# A nanobody at the helix and strand face of a PemK/MazF toxin

A glutamate projects from a helix of the target into the binding site, flanked by other acidic residues and by a strand carrying valine, proline and arginine. The target is a PemK/MazF family toxin from a type II toxin-antitoxin system of Bacteroidota, and the sequence used may be one domain of it.

Target sequence: MVINQYDVALVSSEPTAGGDVRPPRPCVIISPNEMNRQVDTLVVAPMTVTSKSYPSRVPVRSNGHTGWVVLDQIRTVDRQQVSQVLGRLSQDETDEIKQVIKELFVD

Starting nanobody (VHH): QVQLVESGGGLVQAEGSLRLSCLVSGDISSDALLGWYRQAPGKQREFVARIRDESYIYYADSVRGRFTISKDNSKKTLYLQMGSLQPEDTAVYYCRLFDGNAYWGQGTQVTVSS

This is the structural model for those sequences.
């Protein structure tokens, strides 16, 4: 499975101690493609249907539905936790994510 | 449809001030992000300022302390108060609305003479 930066992917959580598996949730791939192709871990930001407009959150559209990329909850996951690539964010959406990452972590 | 119309640009001497306005019309999400960008001749468009609400304002380093972004929701107007203007601030200034798609105004020219 090819996983690219700014893809929207279904990401599962680690199984619980009781063996239960939580449903996968949509995430945006934040890690650069050089990392995505060479390292077994990915950096992702979860997506949610509703959110307040916090400085760390970016509104996005998916097939005409509004959602949010939650950049305050960026985390690492194993590549094996990605079950499906659902699509890609638009250029407008990725440009906004880059700007917010810069505001939060760089500037 | 979303429409953005900038006004208030012009010619001003260095150390002068200008106030830009952007009238926003159309079906606008309450979660839409408003901001200002600028493009100098021969350069790429660059970020100037963004406002989410009065508590969440961000400025580019090059304008911090000199420019003030604000909005008036009742007038559907975004403002940029520009002070201590320098020739390097000469550019076309664009109003932007982002709701998952980016919408741009036509731009307003700001020219700062020495």

Every structure here is a model, and whether binding rises or falls is computed, with no experiment to confirm it. Residues are numbered sequentially along each chain, not by an antibody scheme. Each round tests one substitution against the working design, meaning the best design so far.

## CDR3 beside the target's R61

Round 1 makes D99→K in the binder's CDR3, and computed binding goes down sharply. The aspartate forms a salt bridge with the target's R61, whereas the lysine variant cannot be placed reliably on the target. Reversing the charge probably turns an attraction into a repulsion.

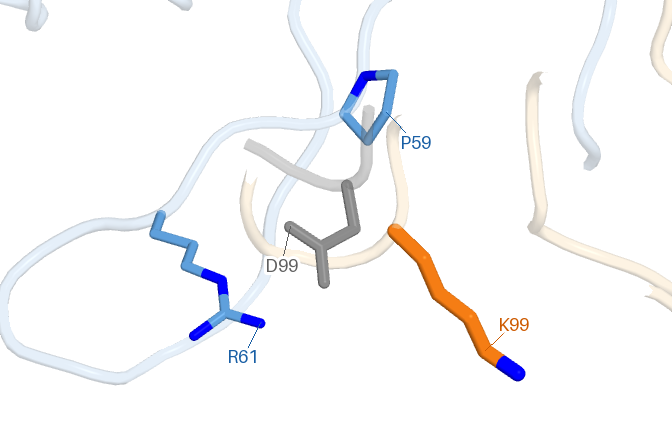
D99→K laid onto the earlier design's pose, with the old side chain gray, the new one orange and the target's P59 and R61 blue. Here and below, any dashes link polar atoms that lie close in one sampled model; only those that persist from model to model count as bonds in the text.

In round 2, the predicted effect of D99→S is also strongly negative, and no dependable binding arrangement emerges. Neutral serine would not repel the target's R61, so losing the salt bridge appears costly in itself. The binder keeps D99.

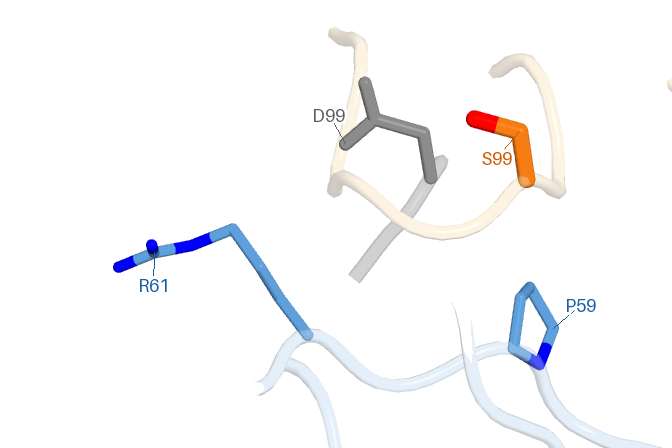
D99→S beside the target's P59 and R61.

## CDR2 against the target's loop

With R52→L in round 3, the nanobody is expected to be a weaker binder. Its arginine hydrogen-bonds to the target's S53 and to the backbone of Y54, P55 and R57, while lying against Y54 and P55. Leucine's side chain cannot donate hydrogen bonds, which may explain why this variant's placement is uncertain.

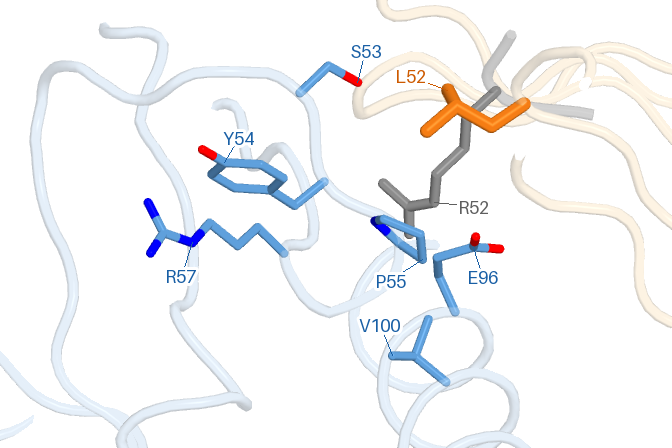
R52→L with the target's S53, Y54, P55 and R57.

Round 4 tries R52→K, which comes out behind in the prediction and gives no trustworthy model of the complex. Lysine keeps the positive charge, so the target's loop seems to need more than that. Arginine's flat guanidinium group can donate hydrogen bonds to several backbone oxygens at once, and R52 stays in the binder.

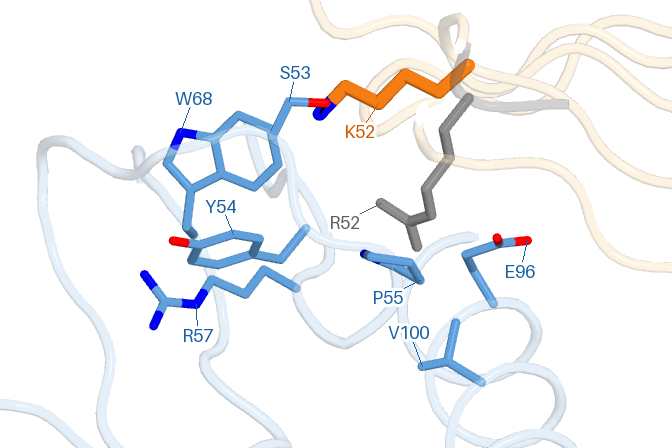
R52→K with the target's S53, Y54, P55, R57 and W68.

## CDR1 and CDR2 near the acidic helix

L33→M, in round 5, leaves computed binding essentially unchanged. This CDR1 leucine rests against the target's P59, and methionine keeps that contact while also reaching the target's E96. The extra reach brings no evident benefit, and the working design retains leucine.

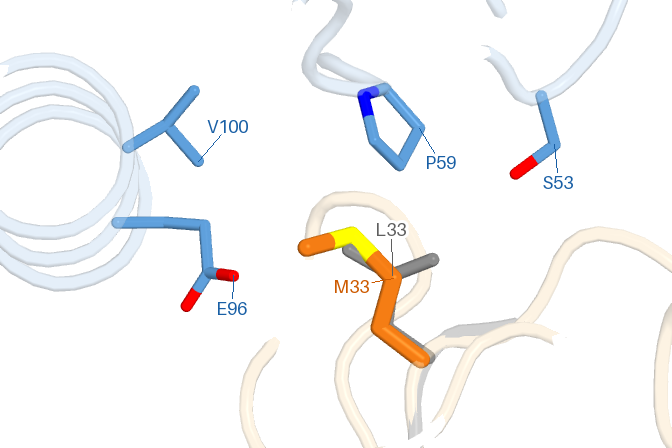
L33→M among the target's S53, P59, E96 and V100.

Round 6 introduces R50→K in CDR2, and the predicted effect is positive. Lysine forms salt bridges with the target's E96 and E103, just as arginine does. Elsewhere, the binder's L33 loses contact with the target's P59, and the binder's R52 loses its packing and backbone hydrogen bond with the target's Y54. These contacts do not explain the gain. K50 enters the working design.

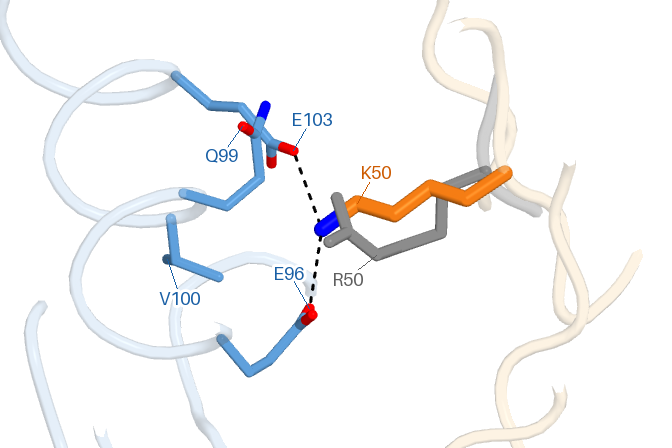
R50→K facing the target's E96, Q99, V100 and E103.

## The turn of CDR2

In round 7, D53→S comes out level in the prediction. Neither side chain holds a lasting contact with the target. The binder's R52 again lies against the target's Y54, but the binder's Y58 loses its hydrogen bond to the target's D107. The two shifts may offset each other, and the substitution is not carried forward.

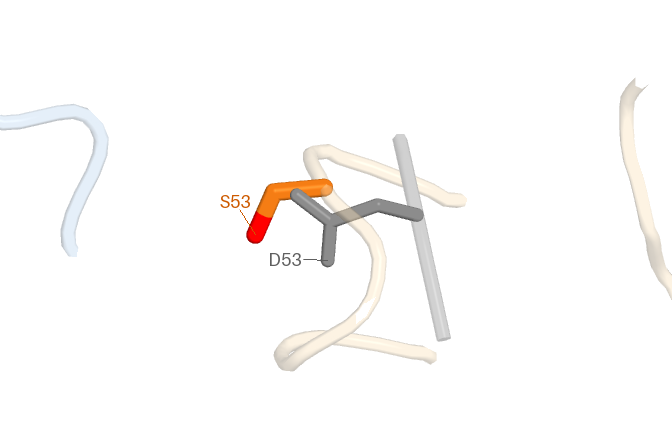
D53→S, with no target residue close enough to be drawn.

Computed binding goes up with S55→R in round 8. Neither serine nor arginine engages the target steadily, but the binder's R52 recovers its hydrogen bond to the backbone of the target's Y54 and gains close contact with Y54 and P55. The benefit may be indirect, through the shape of CDR2 or through added positive charge near an acidic surface. The working design now carries K50 and R55.

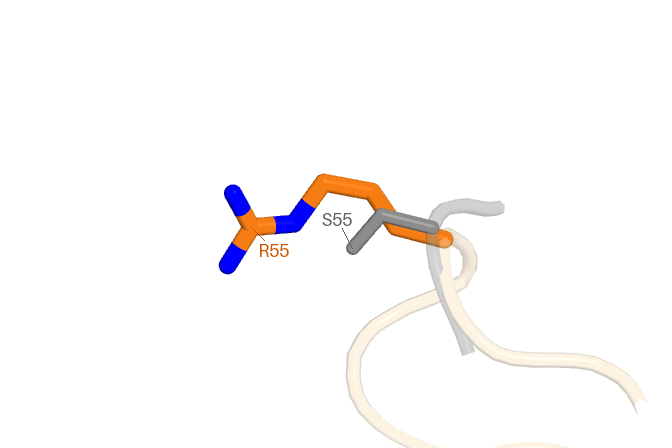
S55→R, shown without target residues because none lies near enough.

## The flanks of CDR2 and CDR3

Round 9 makes Y58→N in CDR2, and the variant is expected to be a much weaker binder. Tyrosine lies against the target's E103 and hydrogen-bonds to its D107. Asparagine keeps only the E103 contact, probably because it is too short to reach further. A new hydrogen bond between the binder's Y37 and the target's Q99 does not make up the difference.

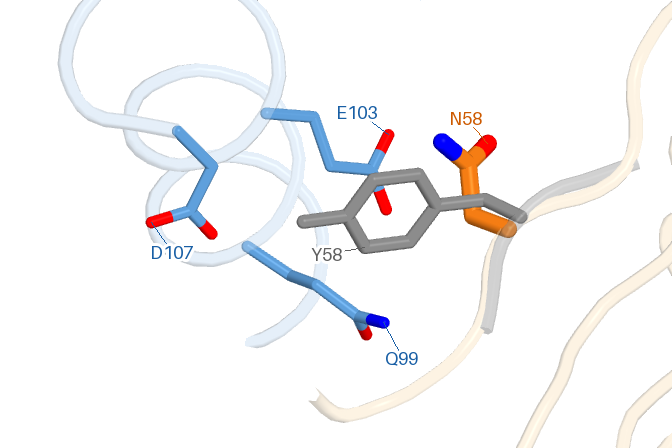
Y58→N near the target's Q99, E103 and D107.

In round 10, N101→R in CDR3 comes out far behind in the prediction. Both side chains only graze the target's R61 and D92. Further away, the binder's R52 loses its contact with the target's Y54 and its hydrogen bond to the backbone of R57. Those losses, or repulsion from the target's R61, could contribute, but the local contacts do not account for so large a drop.

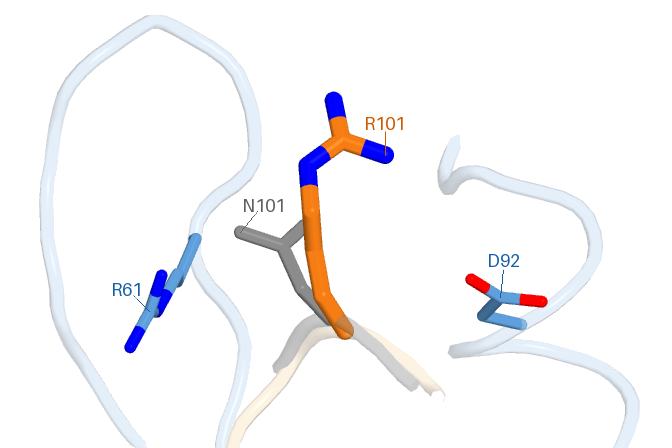
N101→R beside the target's R61 and D92.

Y103→K follows in round 11, with a strongly negative predicted effect. This CDR3 tyrosine makes only glancing contact with the target's R61, yet the lysine variant has no well-defined position on the target. A positive charge near R61 may be unfavorable, or the aromatic ring may support the shape of CDR3.

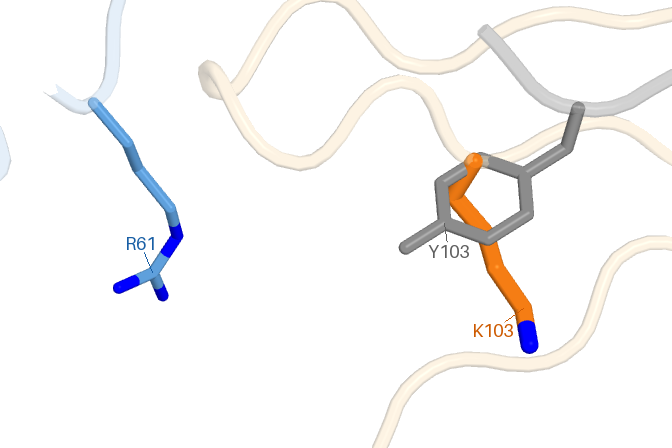
Y103→K next to the target's R61.

## CDR2 and CDR3 over the strands and helix

Round 12 tests D53→Y in CDR2, and computed binding goes down. Where aspartate has no stable contact, tyrosine presses against the target's S53, Y54, P59 and W68 and hydrogen-bonds to the backbone of its R57. The binder's D31 also gains a hydrogen bond to the target's S53, while the binder's L33 loses contact with the target's E96.

Meanwhile, the binder's R52 trades its hydrogen bonds to the target's S53 and Y54 backbone for salt bridges with E96 and E103. The bulky ring may divert this arginine from a more useful role on the loop, so added contacts need not mean better predicted binding. The binder keeps D53.

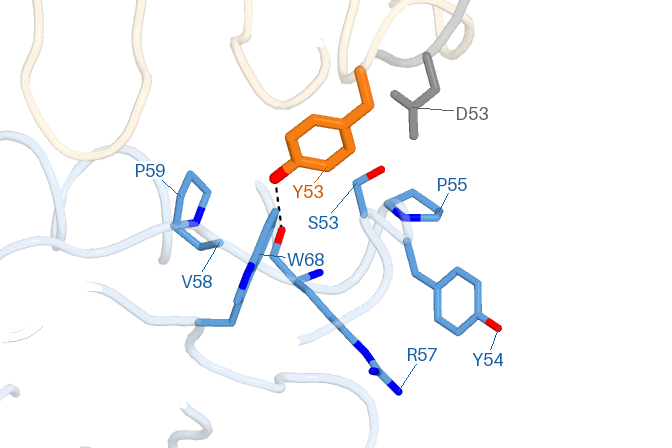
D53→Y with the target's S53, Y54, R57, P59 and W68.

With F98→S in round 13, the design is expected to be a far weaker binder. This CDR3 phenylalanine spans the target's strand residues V58 and P59 and its helix residues D92, E93 and E96. The serine variant finds no convincing fit, presumably because a small polar side chain cannot fill the space between strand and helix.

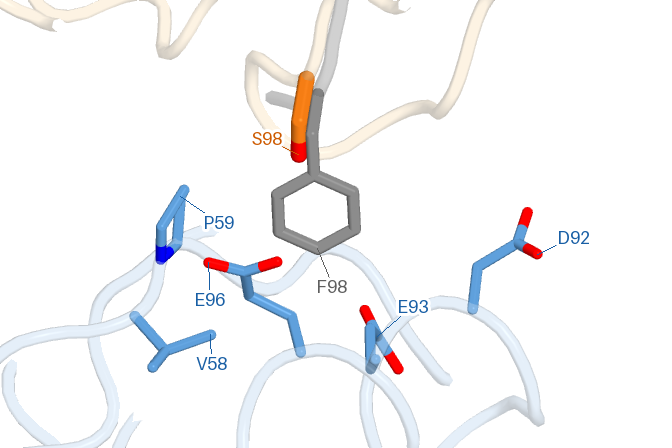
F98→S laid onto the earlier design's pose, with the target's V58, P59, D92, E93 and E96.

Computed binding goes down steeply with R96→L in round 14. This CDR3 arginine forms a salt bridge with the target's E96, and with leucine the complex is no longer reliably modelled. Although the binder's K50 pairs with the same glutamate in the working design, it apparently cannot compensate. Covering a carboxylate without enough polar partners is generally costly.

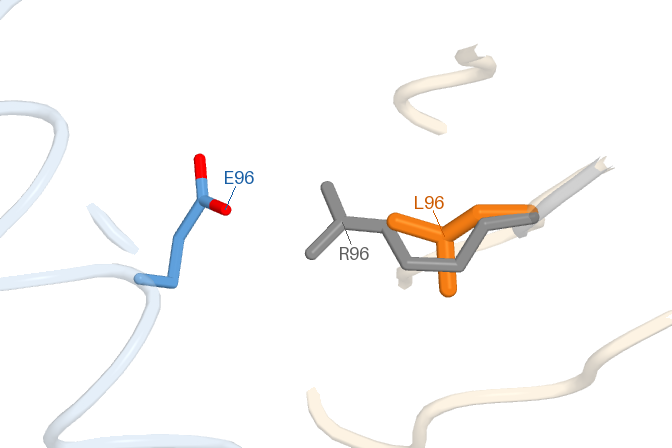
R96→L laid onto the earlier design's pose, opposite the target's E96.

## CDR2 from the loop to the helix

Round 15 makes R52→Y, which comes out far behind in the prediction. In the working design, the arginine hydrogen-bonds to the target's S53 and the backbone of Y54 and R57, and rests against Y54 and P55. How the tyrosine variant would sit is unresolved. Together with leucine and lysine, this result suggests that the loop favors arginine's particular reach and hydrogen-bonding geometry.

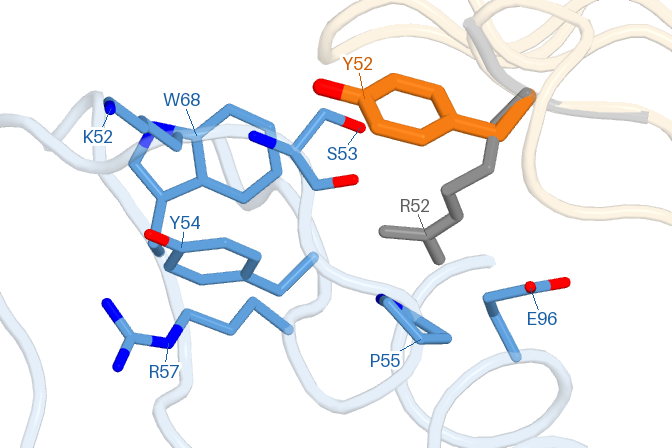
R52→Y laid onto the earlier design's pose, with the target's K52, S53, Y54, P55 and R57.

The predicted effect of Y58→F in round 16 is negative. Phenylalanine still lies against the target's E103 but lacks the hydroxyl that hydrogen-bonds to its D107. The penalty is smaller than with asparagine, which suggests that both the ring and the hydroxyl contribute. Tyrosine is retained.

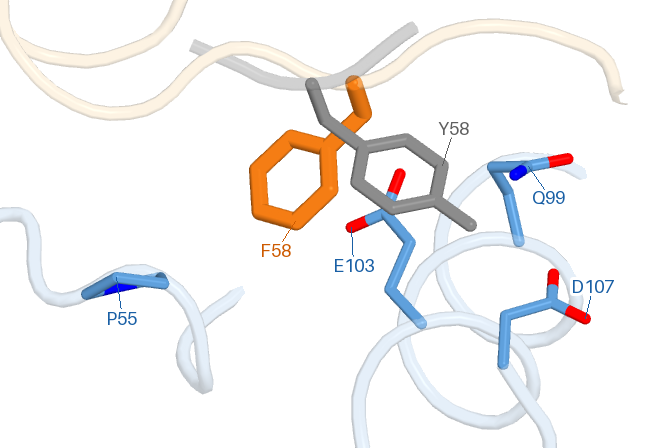
Y58→F near the target's P55, Q99, E103 and D107.

In round 17, K50→R gives what is expected to be a stronger binder. Both residues form salt bridges with the target's E96 and E103, so the contacts do not explain the preference. The result runs opposite to round 6, when the binder still had serine at position 55. The better residue may depend on that context, or the reversal may reflect variability in the predictions. R50 returns to the working design alongside R55.

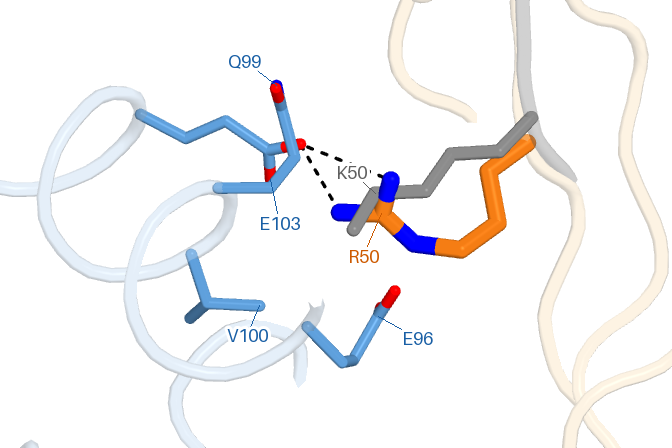
K50→R facing the target's E96, Q99, V100 and E103.

Round 18 tries R50→S, and computed binding goes down by a wide margin. Serine has neither the charge nor the length to reproduce arginine's salt bridges with the target's E96 and E103, and the variant settles into no clear orientation. Across all variants at this position, a long, positively charged side chain appears to be what matters. R50 stays in the binder.

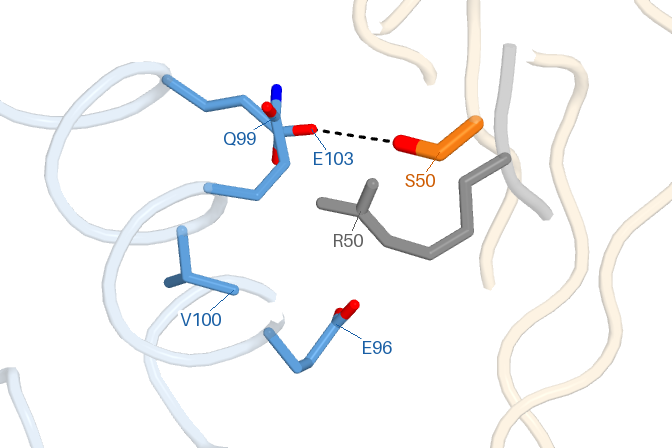
R50→S with the target's E96, Q99, V100 and E103.

## The whole interface

The best design overall is the one from round 17: QVQLVESGGGLVQAEGSLRLSCLVSGDISSDALLGWYRQAPGKQREFVARIRDERYIYYADSVRGRFTISKDNSKKTLYLQMGSLQPEDTAVYYCRLFDGNAYWGQGTQVTVSS

It comes out far ahead of the starting nanobody in the prediction, and its interface is modelled with confidence. Because position 50 returns to arginine, the only net substitution is S55→R, at a position with no steady target contact.

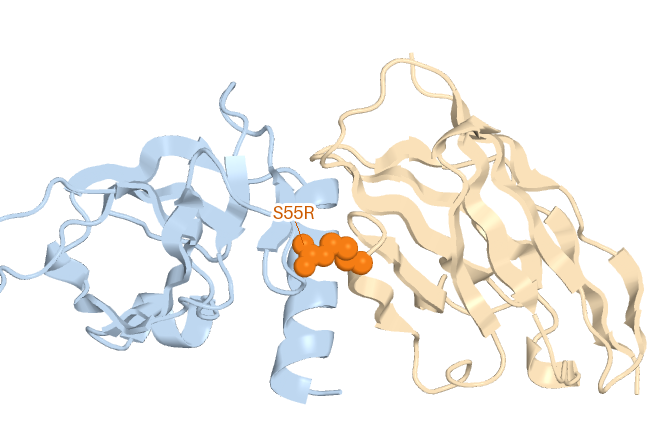
The whole final complex, with the target pale blue, the binder pale orange and the side chain that differs from the start, S55→R, as orange spheres.

## What this target wants from a binder

The predictions favor long, positive side chains opposite the target's acidic helix: arginine at binder position 96 for the target's E96, and arginine or lysine at binder position 50 for its E96 and E103. Arginine at binder position 55 seems to help indirectly, and in its presence arginine is preferred at 50. Opposite the target's R61, the favored charge is negative, supplied by the binder's D99.

Shape and hydrogen bonding matter alongside charge. The models favor the binder's R52 for the backbone of the target's loop, its F98 for filling the space between strand and helix, and its Y58 for a ring against the target's E103 and a hydroxyl that reaches D107. Binder position 33 accepts leucine or methionine, and position 53 accepts aspartate or serine.

The predictions disfavor removing the salt bridges at binder positions 50, 96 and 99, shrinking the aromatic residues at 58 and 98, and replacing R52, even with lysine. They also argue against a bulky ring at binder position 53, and against positive side chains at binder positions 99, 101 and 103, all of which lie near the target's R61.